# Designing a minibinder against an NADH-dependent flavin reductase

A protein surface that mixes arginines, exposed backbone and nonpolar side chains poses a chemical problem: a binder must shield greasy atoms from water without leaving polar groups stranded. Our target, an NADH-dependent flavin reductase from Pseudomonadota, presents such a surface, built from helices, strands and loops.

Target sequence: MLQSMTSRPPASDALRQGASTDEQTTPAFTAREFRNAMGQFATGVVVISTEIGGEPHAMTANAFMSGSLEPPLVLVSVACTARMHEKIRNAGMFGISVLAHGQDDISQHFAGKPSERYAPVFERVGGVPVIEGAAVRLAAQLRHAYPCGDHTLFVGEVHEMFTHTDAPQPLLFHAGRYGRLAESN

Starting 70-residue minibinder: MIDLKPYVNVNSEIDREALAEVQKIMRESIGVDLAKAKEYFEYLREDPDMLEDLKSGKVTFGEFNLFMQI

Here is the predicted structure of the unmutated complex.
């Protein structure tokens, strides 16, 4: 009777929970189709970082969002198989660097392709390494880690944050490609 | 660097192209272990458009790897 005004949830493992119904509406789309559809949602690009035993570790990602104002929470979704997954749990803290346009070499470096042009430089914020020159650099204490299918949703409470004084244009990711905002708009 | 070929099944022309492209990624990148390489191969054998974009350089490995995190 009281139907939600929202459409059906996107197809996922959550939709396959048989607790309420077995609707036989298993999604008619492939993993490839899902990834392509999600790629239409333009995002910024972040580097997730942490430190274990004095050693910095970092991973490029785009599955980042703000989660709350009070307390100030951010979220990242990290594959259970990624090396960063266990490092975040072990460190209990992580950094986020919101990349600026022109930092695509840094993004590619922490996605596994080292840049010949330059190596990224870390600075320290709130007890964690972050990427120098990023548009936003923040440090967060790990507060929650929720199972999220084949990912874990890590929730961090931000205890220190800096924004680049020049307010640089963002590095964007859309349809599997880096992008940037159009000029003069 | 580990040779990927003994760890995957290559049954078609697309499979040969995917293997060659992943082997190129393994030579040119850091941090791509065997498990990751197998994952890329299994995806690219099923996505000829992405495979062609990687081969031509229209899509970089960094872009592909970020795309694969979804």
């Amino acid at each position: 009777m009281l139907q939600s005004m929202t459409s059906r949830p996107p197809a996922s493992d959550a939709l396959r929970q048989g607790a309420s119904t077995d609707e036989q509406t298993t999604p008619a789309f492939t993993a490839r189709e899902f990834r392509n559809a999600m790629g239409q949602f333009a995002t910024g690009v972040v580097v997730i970082s942490t430190e274990i035993g004095g050693e910095p570790h970092a991973m490029t990602a785009n599955a980042f969002m703000s989660g709350s104002l009070e307390p100030p929470l951010v979220l990242v979704s990290v594959a259970c198989t990624a090396r960063m997954h266990e490092k975040i749990r072990n460190a209990g803290m992580f950094g986020i660097s919101v990349l600026a346009h022109g930092q695509d070499d840094i993004s590619q470096h922490f996605a596994g392709k080292p840049s010949e042009r330059y190596a990224p430089v870390f600075e320290r914020v709130g007890g964690v390494p972050v990427i120098e020159g990023a548009a936003v650099r923040l440090a967060a204490q790990l507060r929650h880690a929720y199972p999220c299918g084949d990912h874990t949703l890590f929730v961090g409470e931000v205890h220190e944050m800096f924004t680049h004084t020049d307010a640089p244009q963002p590095l964007l990711f859309h349809a599997g490609r880096y992008g940037r905002l159009a000029e003069s708009n | 660097m580990i040779d990927l070929k003994p760890y995957v099944n290559v049954n078609s022309e697309i499979d040969r192209e995917a293997l060659a492209e992943v082997q190129k990624i393994m030579r040119e990148s850091i941090g791509v272990d065997l498990a990751k390489a197998k994952e890329y191969f299994e995806y690219l054998r099923e996505d000829p458009d992405m495979l062609e974009d990687l081969k031509s350089g229209k899509v970089t490995f960094g872009e592909f790897n970020l795309f694969m995190q979804i």

All structures and binding outcomes here are computed, not measured. Each variant carries substitutions in the binder and is compared with the incumbent, the best design up to that point.

## 1. L66→Q/F67→D

L66→Q/F67→D vs. the incumbent: weaker predicted binding. Both positions lie in the binder's fourth helix. L66 rests against target V45, T60, A61, N62 and F173, and F67 against target R35, N36, F173 and G176. The variant has no reliable pose, but polar side chains are plausibly expensive to bury here. The starting design stays.

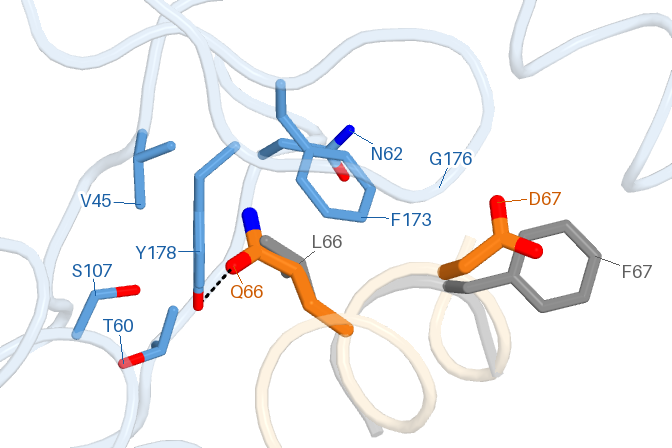
L66→Q/F67→D near target V45, T60, N62 and F173, with old side chains gray, new ones orange and target residues blue. Throughout, dashed lines are the polar contacts of just the one model drawn; the text goes by what most predictions agree on, which may be fewer bonds.

## 2. D33→T/N65→L

Owing to D33→T/N65→L, the modelled complex strengthens. Binder loop position 33 makes no lasting contact with either side chain. In the fourth helix, N65 hydrogen-bonds to the backbone of target A111, whereas leucine lies against A111 and G112, small residues that may welcome nonpolar cover. Binder E28 also gains a salt bridge to target K113, while binder F61 leaves target G112 and binder L66 leaves target N62. Both substitutions carry forward, their contributions unseparated.

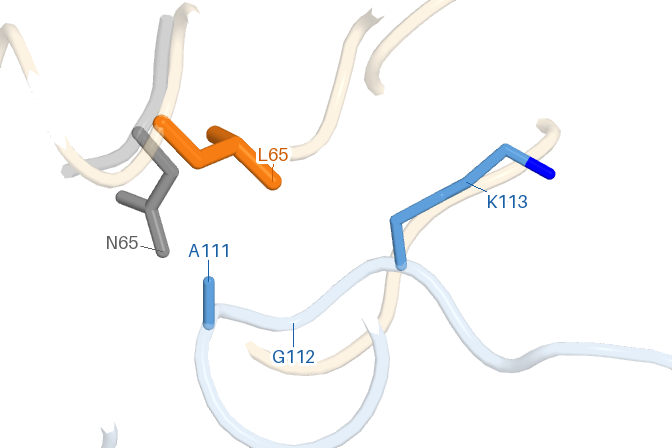
N65→L beside target A111, G112 and K113.

## 3. E39→D/E46→P

In a phrase, the prediction for E39→D/E46→P is much worse. In the binder's second helix, E39 forms a salt bridge with target R35, and the backbone of E46 hydrogen-bonds to target R32. No trustworthy pose emerges for the variant. Aspartate shortens the charge's reach and proline can distort a helix, so either could be responsible. The incumbent stands.

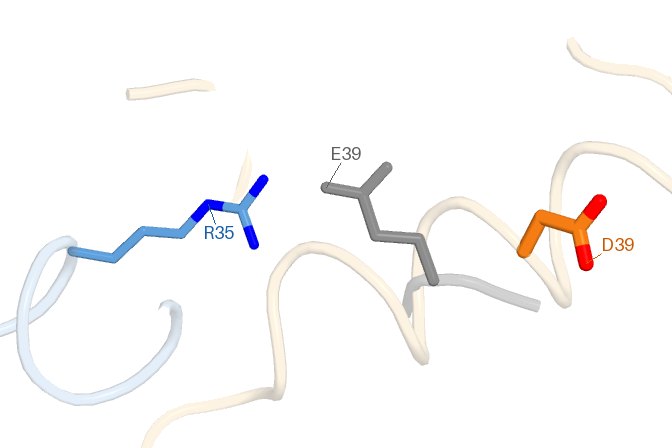
E39→D and target R35, with the variant laid onto the earlier design's pose.

## 4. E21→M/I30→V

In the presence of E21→M/I30→V, predicted binding appears enhanced. Position 21, in the binder's first helix, stays clear of the target. At loop position 30, valine does what isoleucine does, touching target P114 and making a backbone-to-backbone hydrogen bond with G112. Binder E46 loses its backbone bond to target R32. These contacts do not explain the gain. The variant becomes the incumbent.

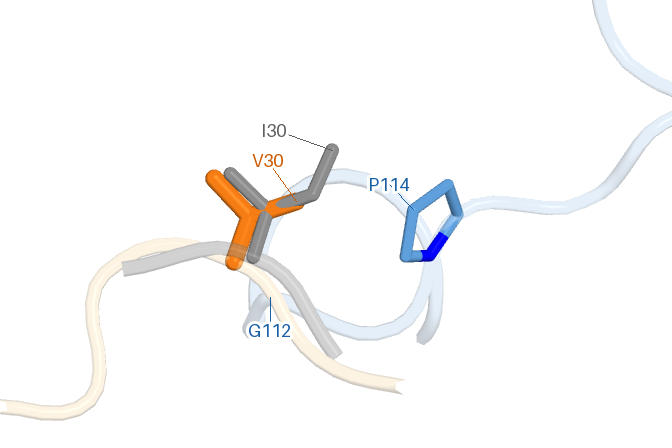
I30→V beside target G112 and P114.

## 5. S12→T/R45→S

S12→T/R45→S vs. the incumbent: stronger in the model. Neither binder position, 12 in a loop or 45 in the second helix, engages the target before or after. However, binder Y43 now touches target N36 as binder F67 leaves it, and binder D47 gains a salt bridge to target R32 and a hydrogen bond to N36. Removing an arginine may ease the approach to this arginine-bearing target helix, though the threonine could also contribute. Both substitutions are kept.

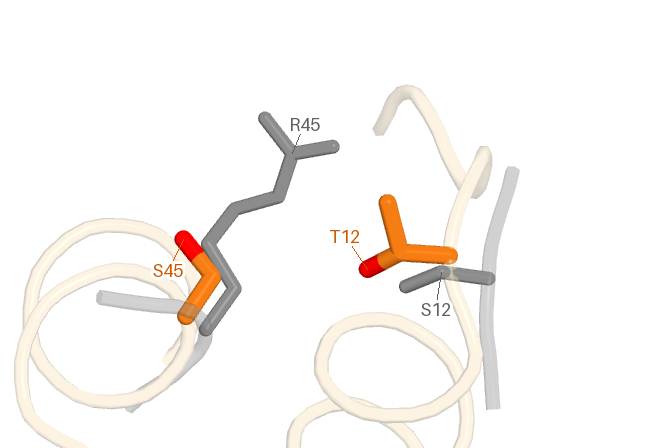
S12→T/R45→S, with no target residue near enough to draw.

## 6. E63→I/F67→I

Owing to E63→I/F67→I, the predicted complex weakens sharply. Binder E63, in the fourth helix, lies along target F173, R177 and Y178 and hydrogen-bonds to the Y178 backbone. Binder F67 covers target R35, F173 and G176. The variant cannot be placed with confidence. Isoleucine offers neither a hydrogen-bonding side chain nor a flat ring, suggesting that greasiness alone is insufficient. We discard the pair.

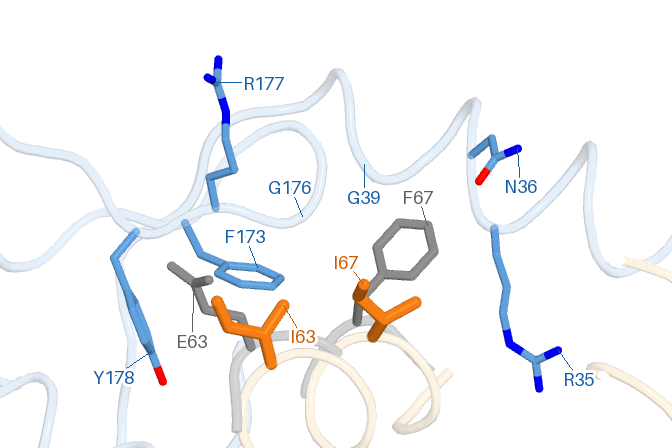
E63→I/F67→I among target R35, F173, G176, R177 and Y178.

## 7. A20→E/T33→D

One word sums up the prediction for A20→E/T33→D: worse. Binder position 20, in the first helix, and loop position 33, here restored to aspartate, both remain off the interface. Elsewhere, binder Y43 loses target N36, the backbone of binder M68 bonds to target R35, and binder K36 moves away from that arginine's positive charge. These mixed shifts give no clear explanation. The incumbent is unchanged.

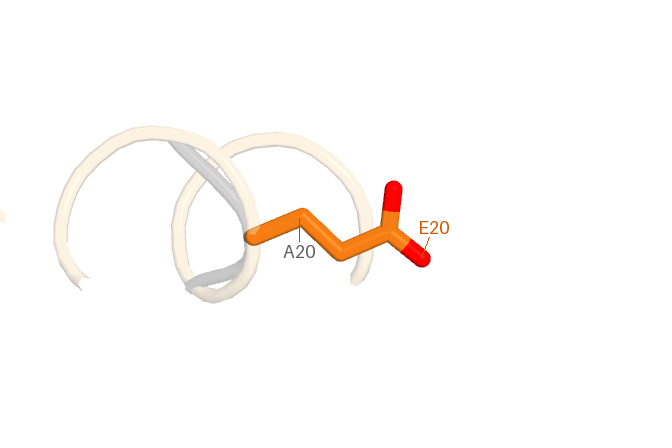
A20→E, with no target residue within drawing range.

## 8. E46→Q/Q69→L

With E46→Q/Q69→L present, computed binding appears greatly diminished. Binder E46 only grazes target R32, while Q46 makes a backbone hydrogen bond to it, and binder M68 gains one to target R35. In the binder's tail, Q69 hydrogen-bonds to the backbone of target T60; leucine cannot, and merely brushes T60 and H151. Losing that anchor is a plausible cause, although a negative charge near the target's arginines also disappears. Neither substitution is kept.

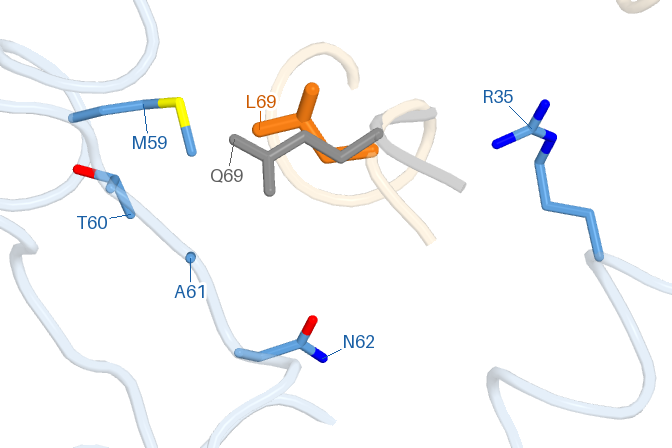
Q69→L near target M59, T60, A61 and N62.

## 9. E39→A/L66→R

E39→A/L66→R vs. the incumbent: predicted to be far weaker. Alanine removes the binder's salt bridge from position 39 to target R35. R66 keeps target A61 and F173 and hydrogen-bonds to N62, but gives up leucine's contacts with target V45 and T60. Among other rearrangements, binder E63 loses target F173. As in variant 1, a polar group may be ill suited to leucine's niche, though the missing salt bridge confounds that reading. The incumbent holds.

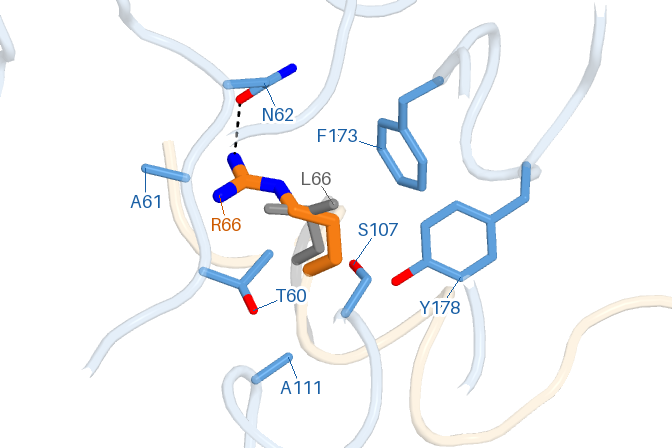
L66→R among target T60, A61, N62 and F173.

## 10. F67→L/I70→E

Owing to F67→L/I70→E, the computed complex weakens. Binder L67 retains target F173 and G176, but meets R35 through a backbone hydrogen bond instead of lying against it. The binder's last residue likewise trades contact with target M38 for a backbone bond to R35. Binder E46 gains a salt bridge to target R32, while Q69 loses its bond to target T60. The new polar contacts apparently do not repay the losses, and the pair is dropped.

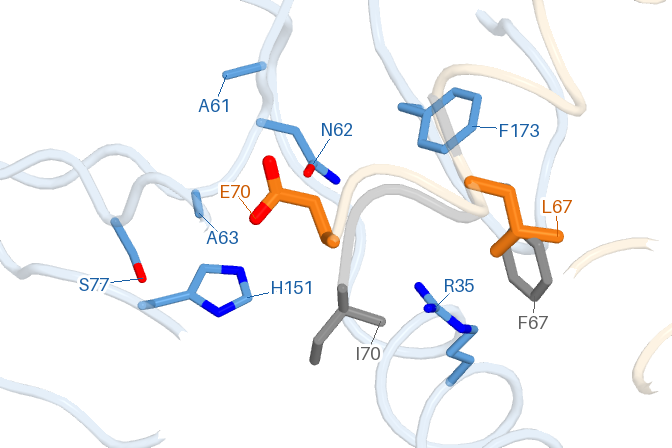
F67→L/I70→E near target R35, H151 and F173.

## 11. K58→Y/T60→I

Summed up in a word, K58→Y/T60→I is predicted to be worse. Both positions lie in the loop before the binder's fourth helix. Tyrosine keeps lysine's contact with target R177, removes the repulsion between their charges and adds hydrogen bonding, which looks favorable. But binder T60 hydrogen-bonds to target Q108, and isoleucine can only lean on it. That loss may outweigh any benefit from tyrosine. We keep the incumbent.

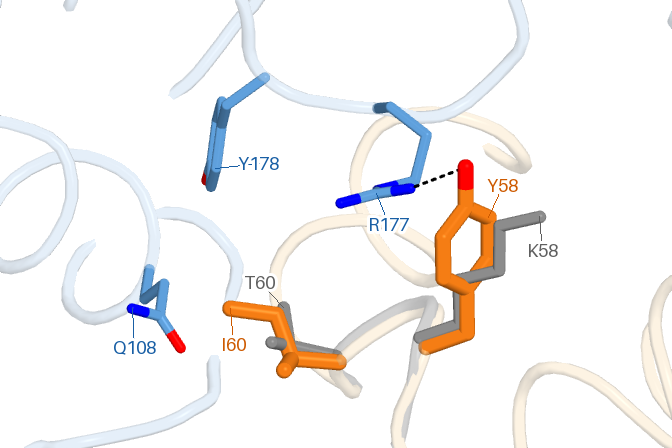
K58→Y/T60→I beside target Q108, R177 and Y178.

## 12. E63→V/Q69→G

In the presence of E63→V/Q69→G, modelled binding appears much diminished. Binder V63 reaches only target Y178, losing the hydrogen bond to its backbone and the contacts with F173 and R177. Binder G69 forfeits the bond to target T60 and scarcely meets R35. Binder D47 also loses its bond to target N36. New backbone bonds from binder F67 and M68 to target R35 seem poor compensation for two long polar side chains. The variant is set aside.

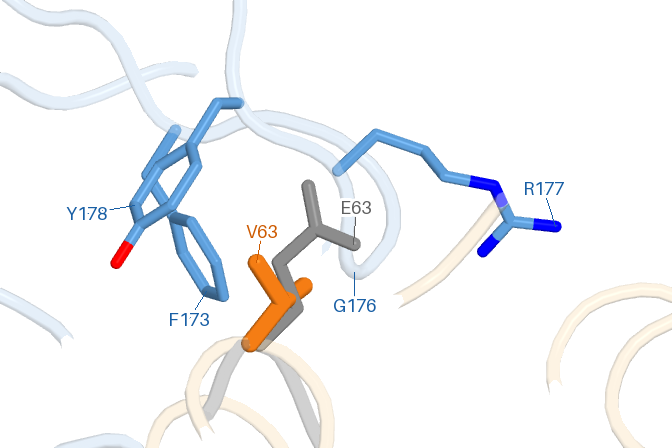
E63→V near target F173, G176, R177 and Y178.

## 13. K36→E/F67→H

K36→E/F67→H vs. the incumbent: weaker, by prediction. In the binder's second helix, E36 removes a positive charge near target R35 but forms no lasting contact. Binder H67 keeps target F173 and G176 and hydrogen-bonds to N36, yet no longer lies against R35, though the backbone of binder M68 bonds to it. Phenylalanine's larger nonpolar face may cover this patch better. The incumbent remains.

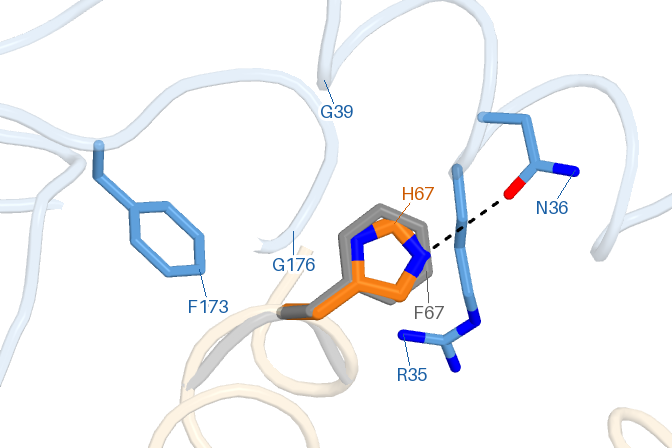
F67→H among target R35, N36, F173 and G176.

## 14. T60→I/L65→R

Owing to T60→I/L65→R, the complex is expected to weaken greatly. Binder T60 supplies the hydrogen bond to target Q108, and binder L65 covers target A111 and G112. The variant yields no dependable pose. Isoleucine again removes the hydroxyl, while arginine would bring a positive charge close to target K113; both are plausible liabilities. Neither carries forward.

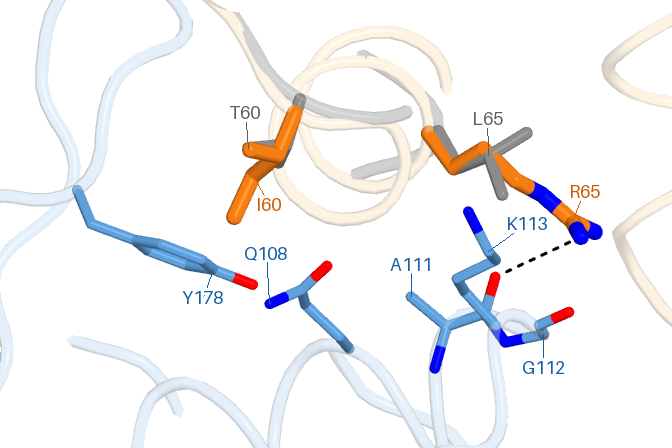
T60→I/L65→R near target Q108, A111, G112 and K113.

## 15. V30→T/D47→N

The one-word forecast for V30→T/D47→N is worse. Binder T30 preserves valine's contacts with target G112 and P114 and adds a hydrogen bond to the G112 backbone. At binder loop position 47, asparagine loses aspartate's salt bridge to target R32 and hydrogen bond to N36, hardly reaching either. The lost charge is the likelier cause, since the shape changes little. The incumbent is retained.

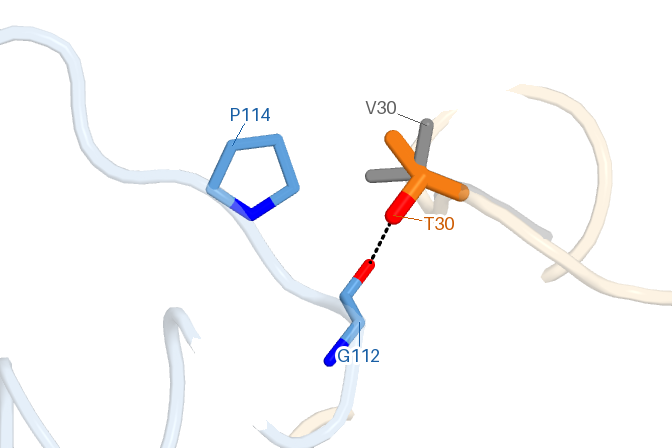
V30→T beside target G112 and P114.

## 16. E46→S/T60→Y

With E46→S/T60→Y in place, predicted binding appears strongly diminished. Binder position 46 only skims target R32 with either side chain. Binder Y60 lies against target Q108 and Y178 but loses threonine's hydrogen bond, and binder F67 regains target N36. As with isoleucine, a larger side chain seems no substitute for that bond, although removing the acid at 46 may also cost something. The pair is not adopted.

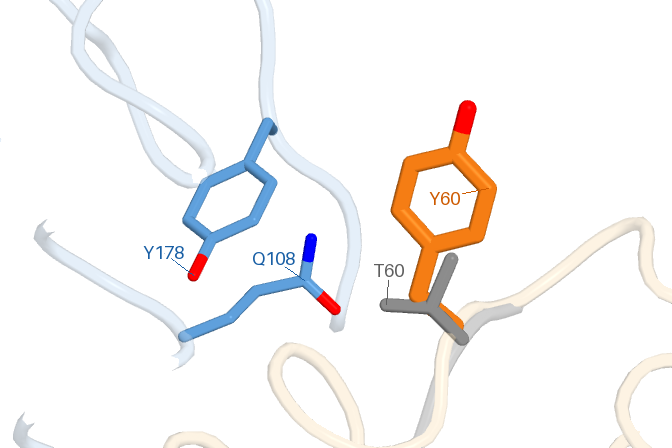
T60→Y beside target Q108 and Y178.

## The final design

The best design is variant 5, which carries S12→T/E21→M/I30→V/D33→T/R45→S/N65→L. It is predicted to bind far better than the start, with a confidently modelled interface.

Final sequence: MIDLKPYVNVNTEIDREALAMVQKIMRESVGVTLAKAKEYFEYLSEDPDMLEDLKSGKVTFGEFLLFMQI

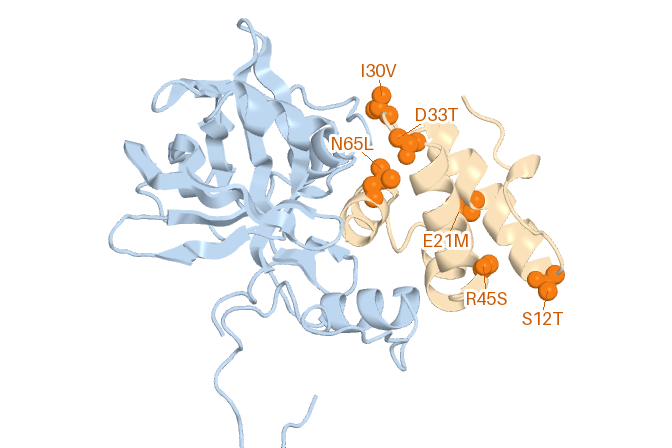
The whole final complex, with the target pale blue, the binder pale orange and side chains that differ from the start as orange spheres.

## What this target wants

The predictions favor a nonpolar core on the binder's fourth helix and tail: L65 over target A111 and G112, L66 against V45, T60, A61 and F173, F67 across R35, F173 and G176, and I70 on M38. A small nonpolar residue at binder position 30 suits target P114 while its backbone pairs with G112.

Around that core, they favor well-placed hydrogen bonds: binder T60 to target Q108, and binder E63 and Q69 to the backbones of target Y178 and T60. Acidic binder residues meet the target's positive charges, E28 with K113, E39 with R35 and D47 with R32, while binder Y43 lies against target R32 and N36.

The predictions discourage charged or polar replacements in the core, even aliphatic replacements for F67, and nonpolar replacements for the hydrogen-bonding side chains. Binder E39 and D47 are best left alone, as is E46 despite its slight contact. Because every substitution is tested with a partner, these preferences remain inferences about individual positions.